# Designing a minibinder against a phage gp6-like head-tail connector protein

This site on the phage gp6-like head-tail connector protein posed a problem of mixed chemistry. Its helices present leucines and valines among charged, largely acidic side chains, so a partner must deal with groups that avoid water right beside groups that are costly to strip of it.

Target sequence: MMKEEVILELLKLQLGISTSIRDKILKSKIKSSISELKNVQGLKLNPERSDHVDFVVDYAAYRYKSGDVENMPRHLQWRLHNLIMGGAQ

Starting minibinder, 66 residues: QPPPAAALEALLRAGNPSPRELYRLYEQFIYAGIGEEYFRRMIRRYLRARRRRGAGAEEEEEEEEQ

The structures and binding effects described here were all computed, and none was measured.

In the starting model, the binder's second helix lay against target V6, L10 and L13 and the stretch from P47 to V57. Its third helix followed the target from E5 to S18, and its acidic tail reached target I17, T19, I21 and R22. Each variant was made from the best design so far and compared with it. Substitutions always refer to the binder.

1. For the E59A variant, the interface was predicted to bind worse. Binder E59, in the tail, had rested against target I17, and with alanine the binder could not be placed reliably. The longer side chain may have helped seat the tail, so its loss could have mattered. E59 stayed.

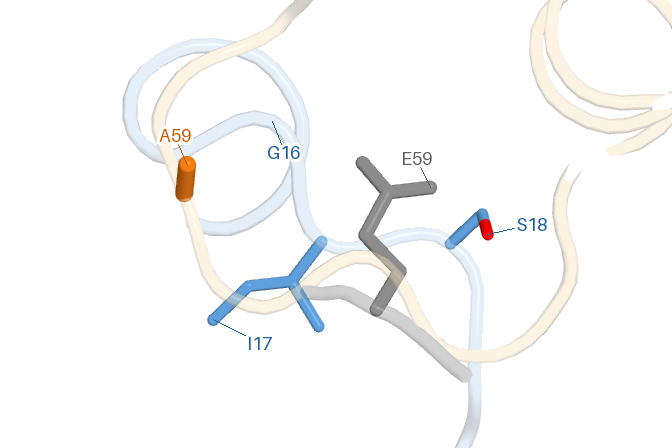
E59A laid onto the earlier design's pose, with the old side chain gray, the new one orange and target G16, I17 and S18 blue. Here and below, any dashes link polar atoms that lie close in one sampled model; a bond that most other predictions lack is treated as absent in the text.

2. Adding L12I was expected to weaken binding. Binder L12, in the first helix, only grazed target L13, yet the isoleucine variant had no dependable docking. So faint a contact hardly explained the result, although branching near the backbone might have unsettled the helix. Leucine was retained.

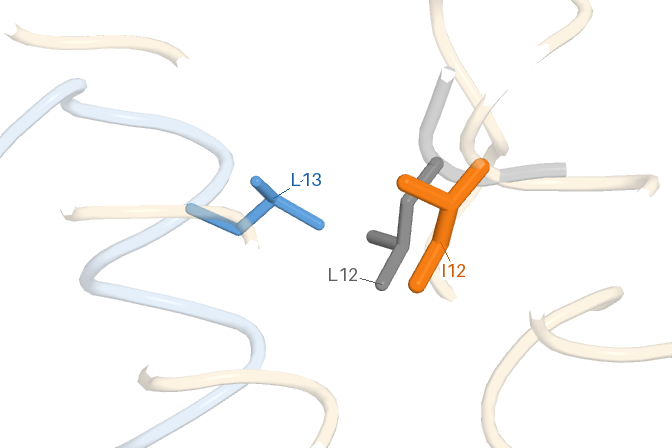
L12I beside target L13.

3. What R24Y did, in the prediction, was reduce binding. Binder R24, in the second helix, had just brushed target S50, and with tyrosine the arrangement of the complex became uncertain. A flexible, charged side chain perhaps suited this edge better than a ring, and arginine remained.

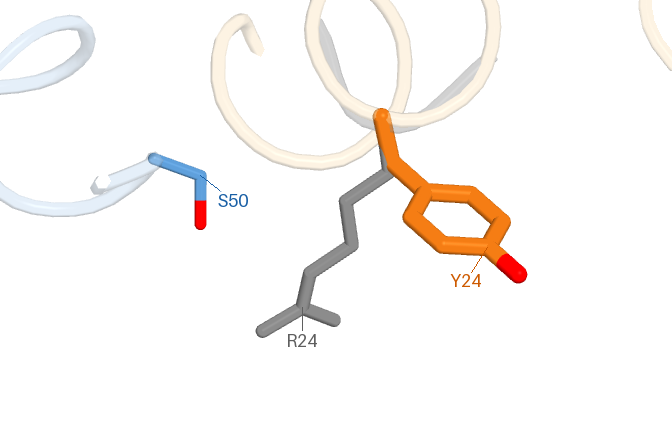
R24Y beside target S50.

4. Following P19V, the target was predicted to be bound better. Binder P19, in the second helix, had touched target D54 and V57. Valine kept both and also reached target L10, while binder F39 lost its contact with that leucine. Valine probably filled this hydrophobic spot more fully, and it was carried forward.

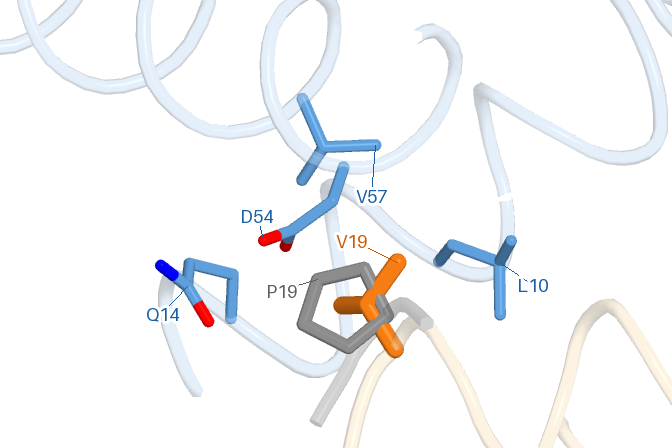
P19V among target L10, Q14, D54 and V57.

5. With R40L installed, the design was modelled as a far superior binder. Binder R40, in the third helix, had lain across target E5, V6 and E9, forming a salt bridge with E5. Leucine covered the same residues without the bridge. Binder L22, F39 and I43 also lost contact with target L13, V6 and E9, respectively, so the gain did not come from added contacts. Covering target V6 with a nonpolar group may have been worth more than an exposed ion pair. L40 was adopted.

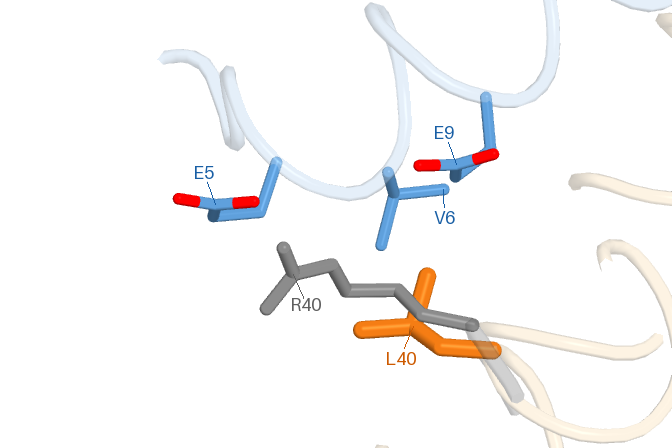
R40L against target E5, V6 and E9.

6. For the Y26F variant, computed binding was worse. Either ring, on the second helix, sat against target K3 and V6, and binder F39 regained contact with V6. The contacts did not explain the loss, though the result suggested that the hydroxyl mattered. Tyrosine stayed.

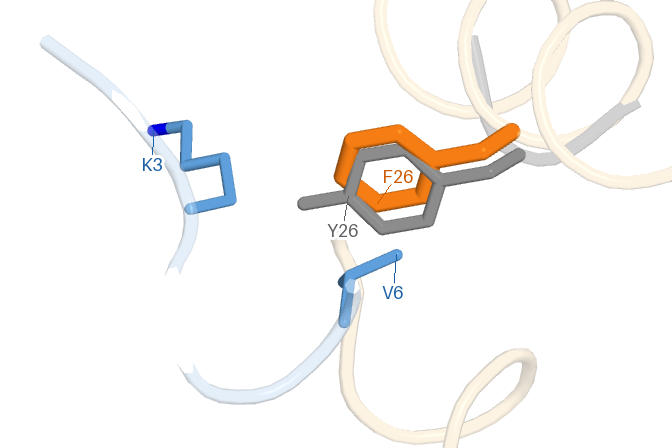
Y26F next to target K3 and V6.

7. Adding L40M was expected to make little difference to binding. Methionine met target E5, V6 and E9 just as leucine had, and binder F39 again picked up V6. The position appeared to favor a sizeable nonpolar side chain without demanding one shape. Leucine was kept.

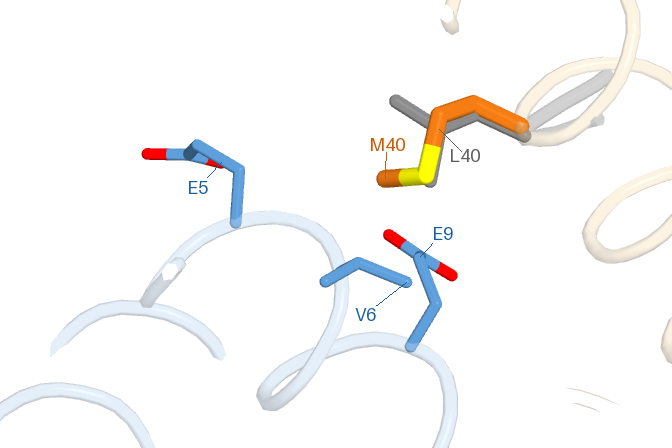
L40M against target E5, V6 and E9.

8. What E27L did was boost predicted binding. Binder E27, in the second helix, had leaned on target E48, placing acid against acid. Leucine preserved the contact without the charge, which plausibly relieved repulsion. It joined V19 and L40 in the best design so far.

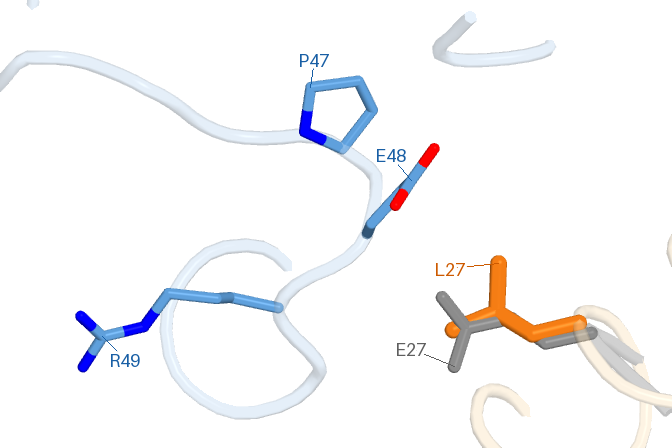
E27L near target P47, E48 and R49.

9. Following Q1S+Y38E, the target was expected to be bound better. Neither position, at the amino terminus or in the third helix, engaged the target consistently before or after. Elsewhere, binder Y26 renewed contact with target K3, and binder E36 with target V6. The effect was presumably indirect and could not be assigned to either substitution alone. Both were carried forward.

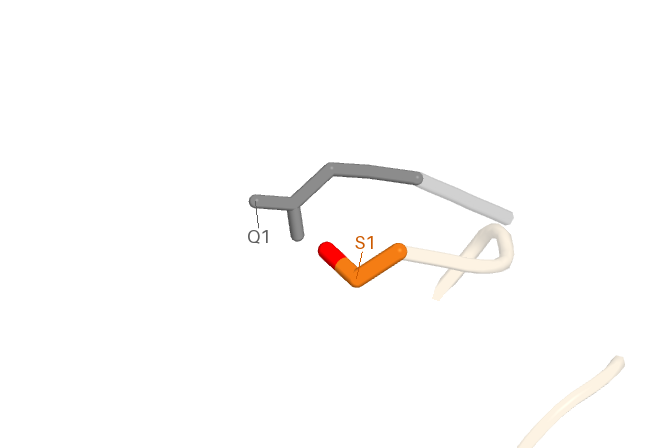
Q1S, with no target residue close enough to draw.

10. With Y23E installed, the design was predicted to be a far inferior binder. Binder Y23, in the second helix, had nestled among target V6, L10, P47, S50 and V53 and hydrogen-bonded to the P47 backbone. The glutamate variant had no trustworthy placement, probably because it exchanged a space-filling ring for a charge in a largely nonpolar pocket. It was discarded.

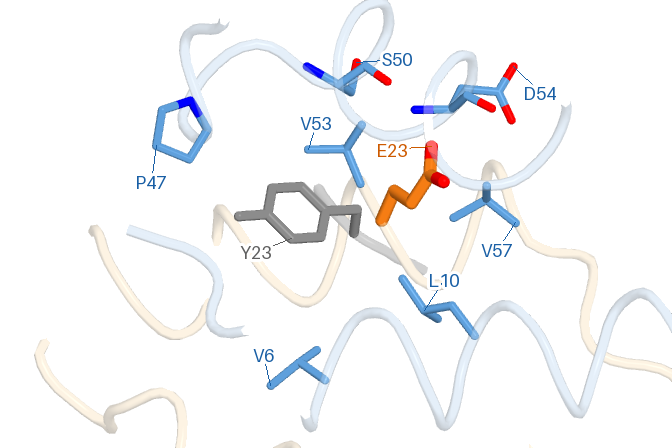
Y23E among target V6, L10, P47, S50 and V53.

11. For the E36Q variant, modelled binding was about the same. Glutamine, in the third helix, kept glutamate's contact with target V6 and added a hydrogen bond to target E5, while binder R24 gained one to target S50. Such surface bonds may merely have replaced bonds to water. E36 remained.

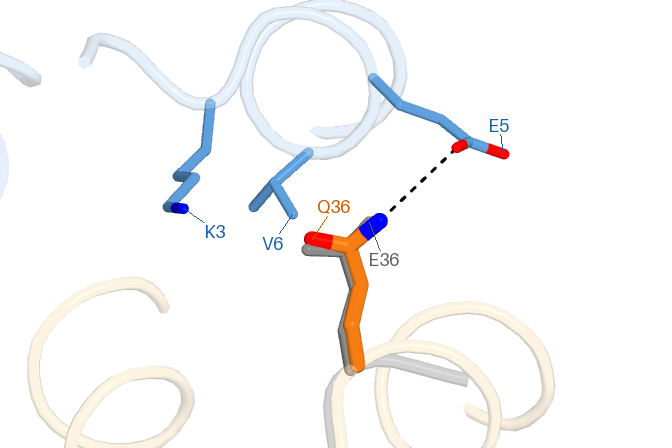
E36Q near target K3, E5 and V6.

12. Adding E21Q+L25I left expected binding essentially unchanged. Both positions belonged to the second helix, but neither the old nor the new side chains made lasting contact with the target, which likely accounted for the tolerance. The pair was not kept.

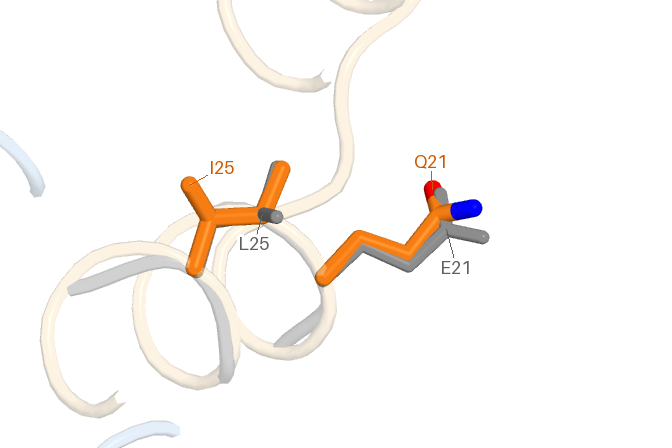
E21Q+L25I, with no target residue within drawing range.

13. What E58S did was leave predicted binding much as it was. Binder E58, in the tail, had only skimmed target L15, and serine found no regular partner. There was apparently little to lose here, unlike at neighboring E59. Glutamate stayed.

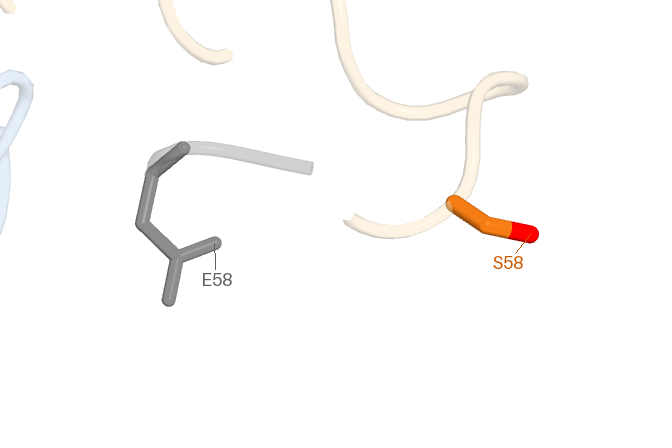
E58S, with the old binder laid onto the new pose and no target residue near enough to draw.

14. Following A5E, the target was predicted to be bound about as well as before. This first-helix position stayed out of the interface with either side chain. A hydrogen bond appeared between binder R24 and target S50, again without evident benefit, and alanine was retained.

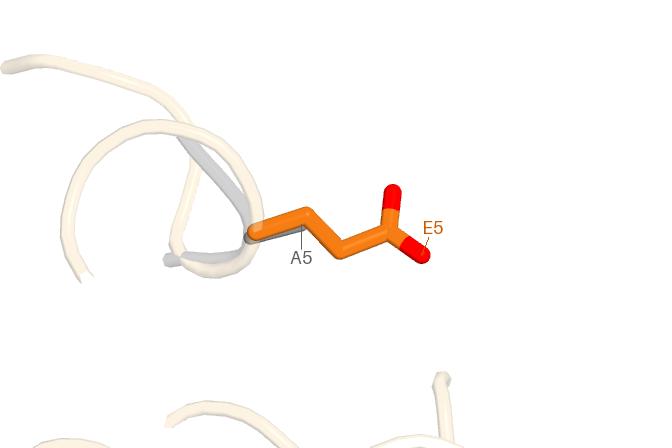
A5E, with no target residue close enough to show.

15. With R50W installed, the design was computed to be a much poorer binder. Binder R50, in the third helix, had hydrogen-bonded to the backbone of target L13, and with tryptophan no reliable binding geometry emerged. The rigid, bulky ring presumably could not reproduce arginine's long polar reach. R50 stayed.

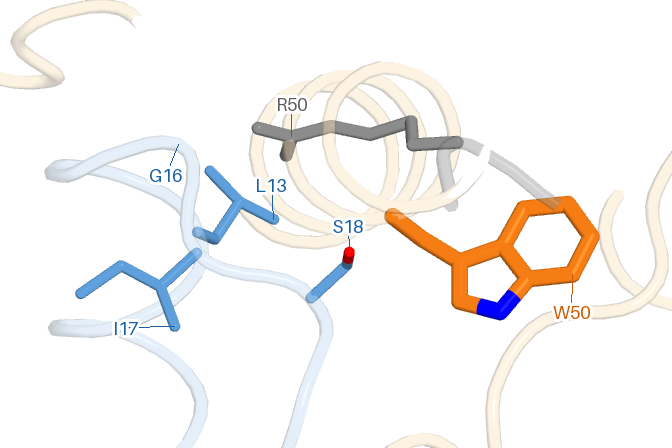
R50W laid onto the earlier design's pose, near target L13, G16, I17 and S18.

16. For the V19G variant, predicted binding was far worse. Valine had fitted against target L10, D54 and V57, whereas glycine only glanced off L10 and D54 and lost V57. Together with P19V, this suggested that filling the space mattered, though glycine may also have loosened the helix. Valine was kept.

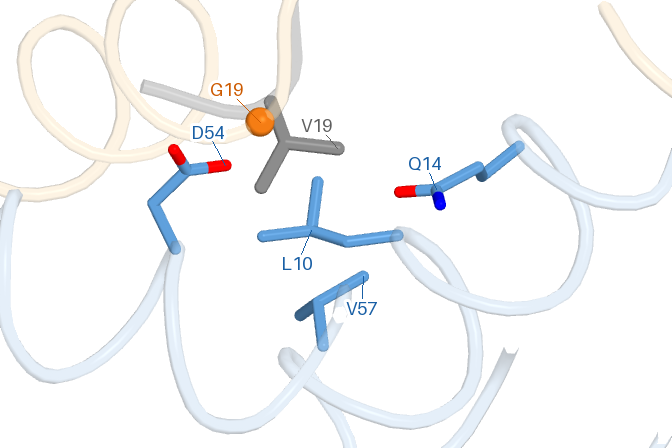
V19G among target L10, Q14, D54 and V57.

17. Adding Y31R+A55L made no appreciable difference to modelled binding. Binder Y31, in the second helix, had hydrogen-bonded to target E48, but arginine formed no persistent contact despite its complementary charge. Binder loop position 55 was disengaged either way. The bond seemed dispensable, unless the substitutions offset each other, and neither was adopted.

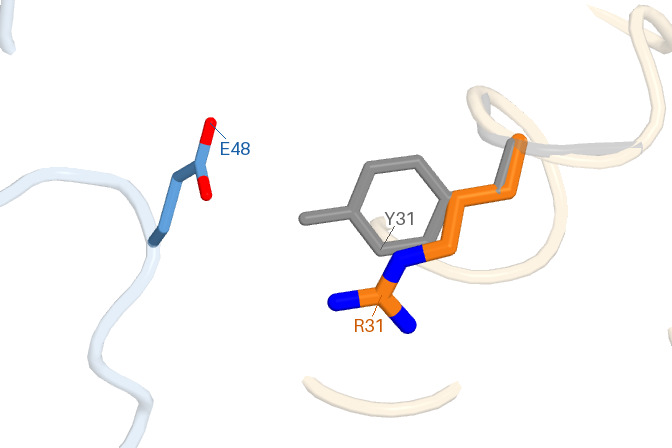
Y31R beside target E48.

18. Following Y23N+L40K, the target was expected to be bound far worse. Binder Y23 had filled the pocket by target L10, P47 and V53, and binder L40 had covered target E5, V6 and E9. The variant could not be docked with any certainty and was dropped. Earlier results made both polar replacements suspect, but their effects could not be separated.

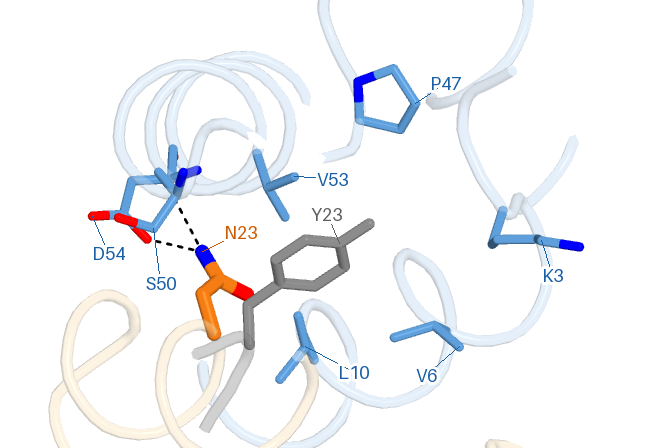
Y23N among target V6, L10, P47, S50 and V53.

The best design overall carried Q1S+P19V+E27L+Y38E+R40L. It was predicted to bind far better than the starting design, with a confidently modelled interface.

Final sequence: SPPPAAALEALLRAGNPSVRELYRLYLQFIYAGIGEEEFLRMIRRYLRARRRRGAGAEEEEEEEEQ

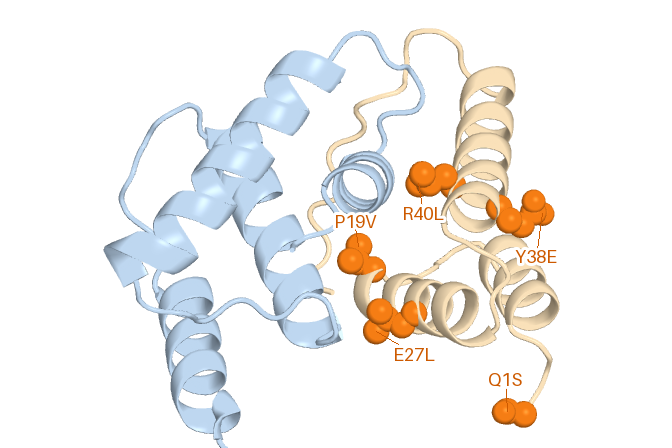
The final complex, with the target pale blue, the binder pale orange and side chains that differ from the start as orange spheres.

For this target, the predictions favored a binder whose second and third helices covered the hydrophobic surface around target V6, L10, V53 and V57. That meant valine at binder position 19, leucine or methionine at 40, and tyrosine at both 23 and 26, with Y23 also bonding to the target's P47 backbone. At the edges, they favored leucine over an acid at binder position 27, opposite target E48, and arginine at 50, reaching the target's L13 backbone. Binder R20 and R44 formed salt bridges with target D54 and E9, respectively, but were never varied.

The predictions argued against glycine at binder position 19, an acid at 23, arginine at 40, and the aromatic replacements tried at 24 and 50. They also favored leaving binder L12 and E59 alone, although these were tested only in the starting design. Extra surface hydrogen bonds brought no evident gain, whereas well-placed nonpolar side chains repeatedly improved predicted binding, even at the cost of a salt bridge.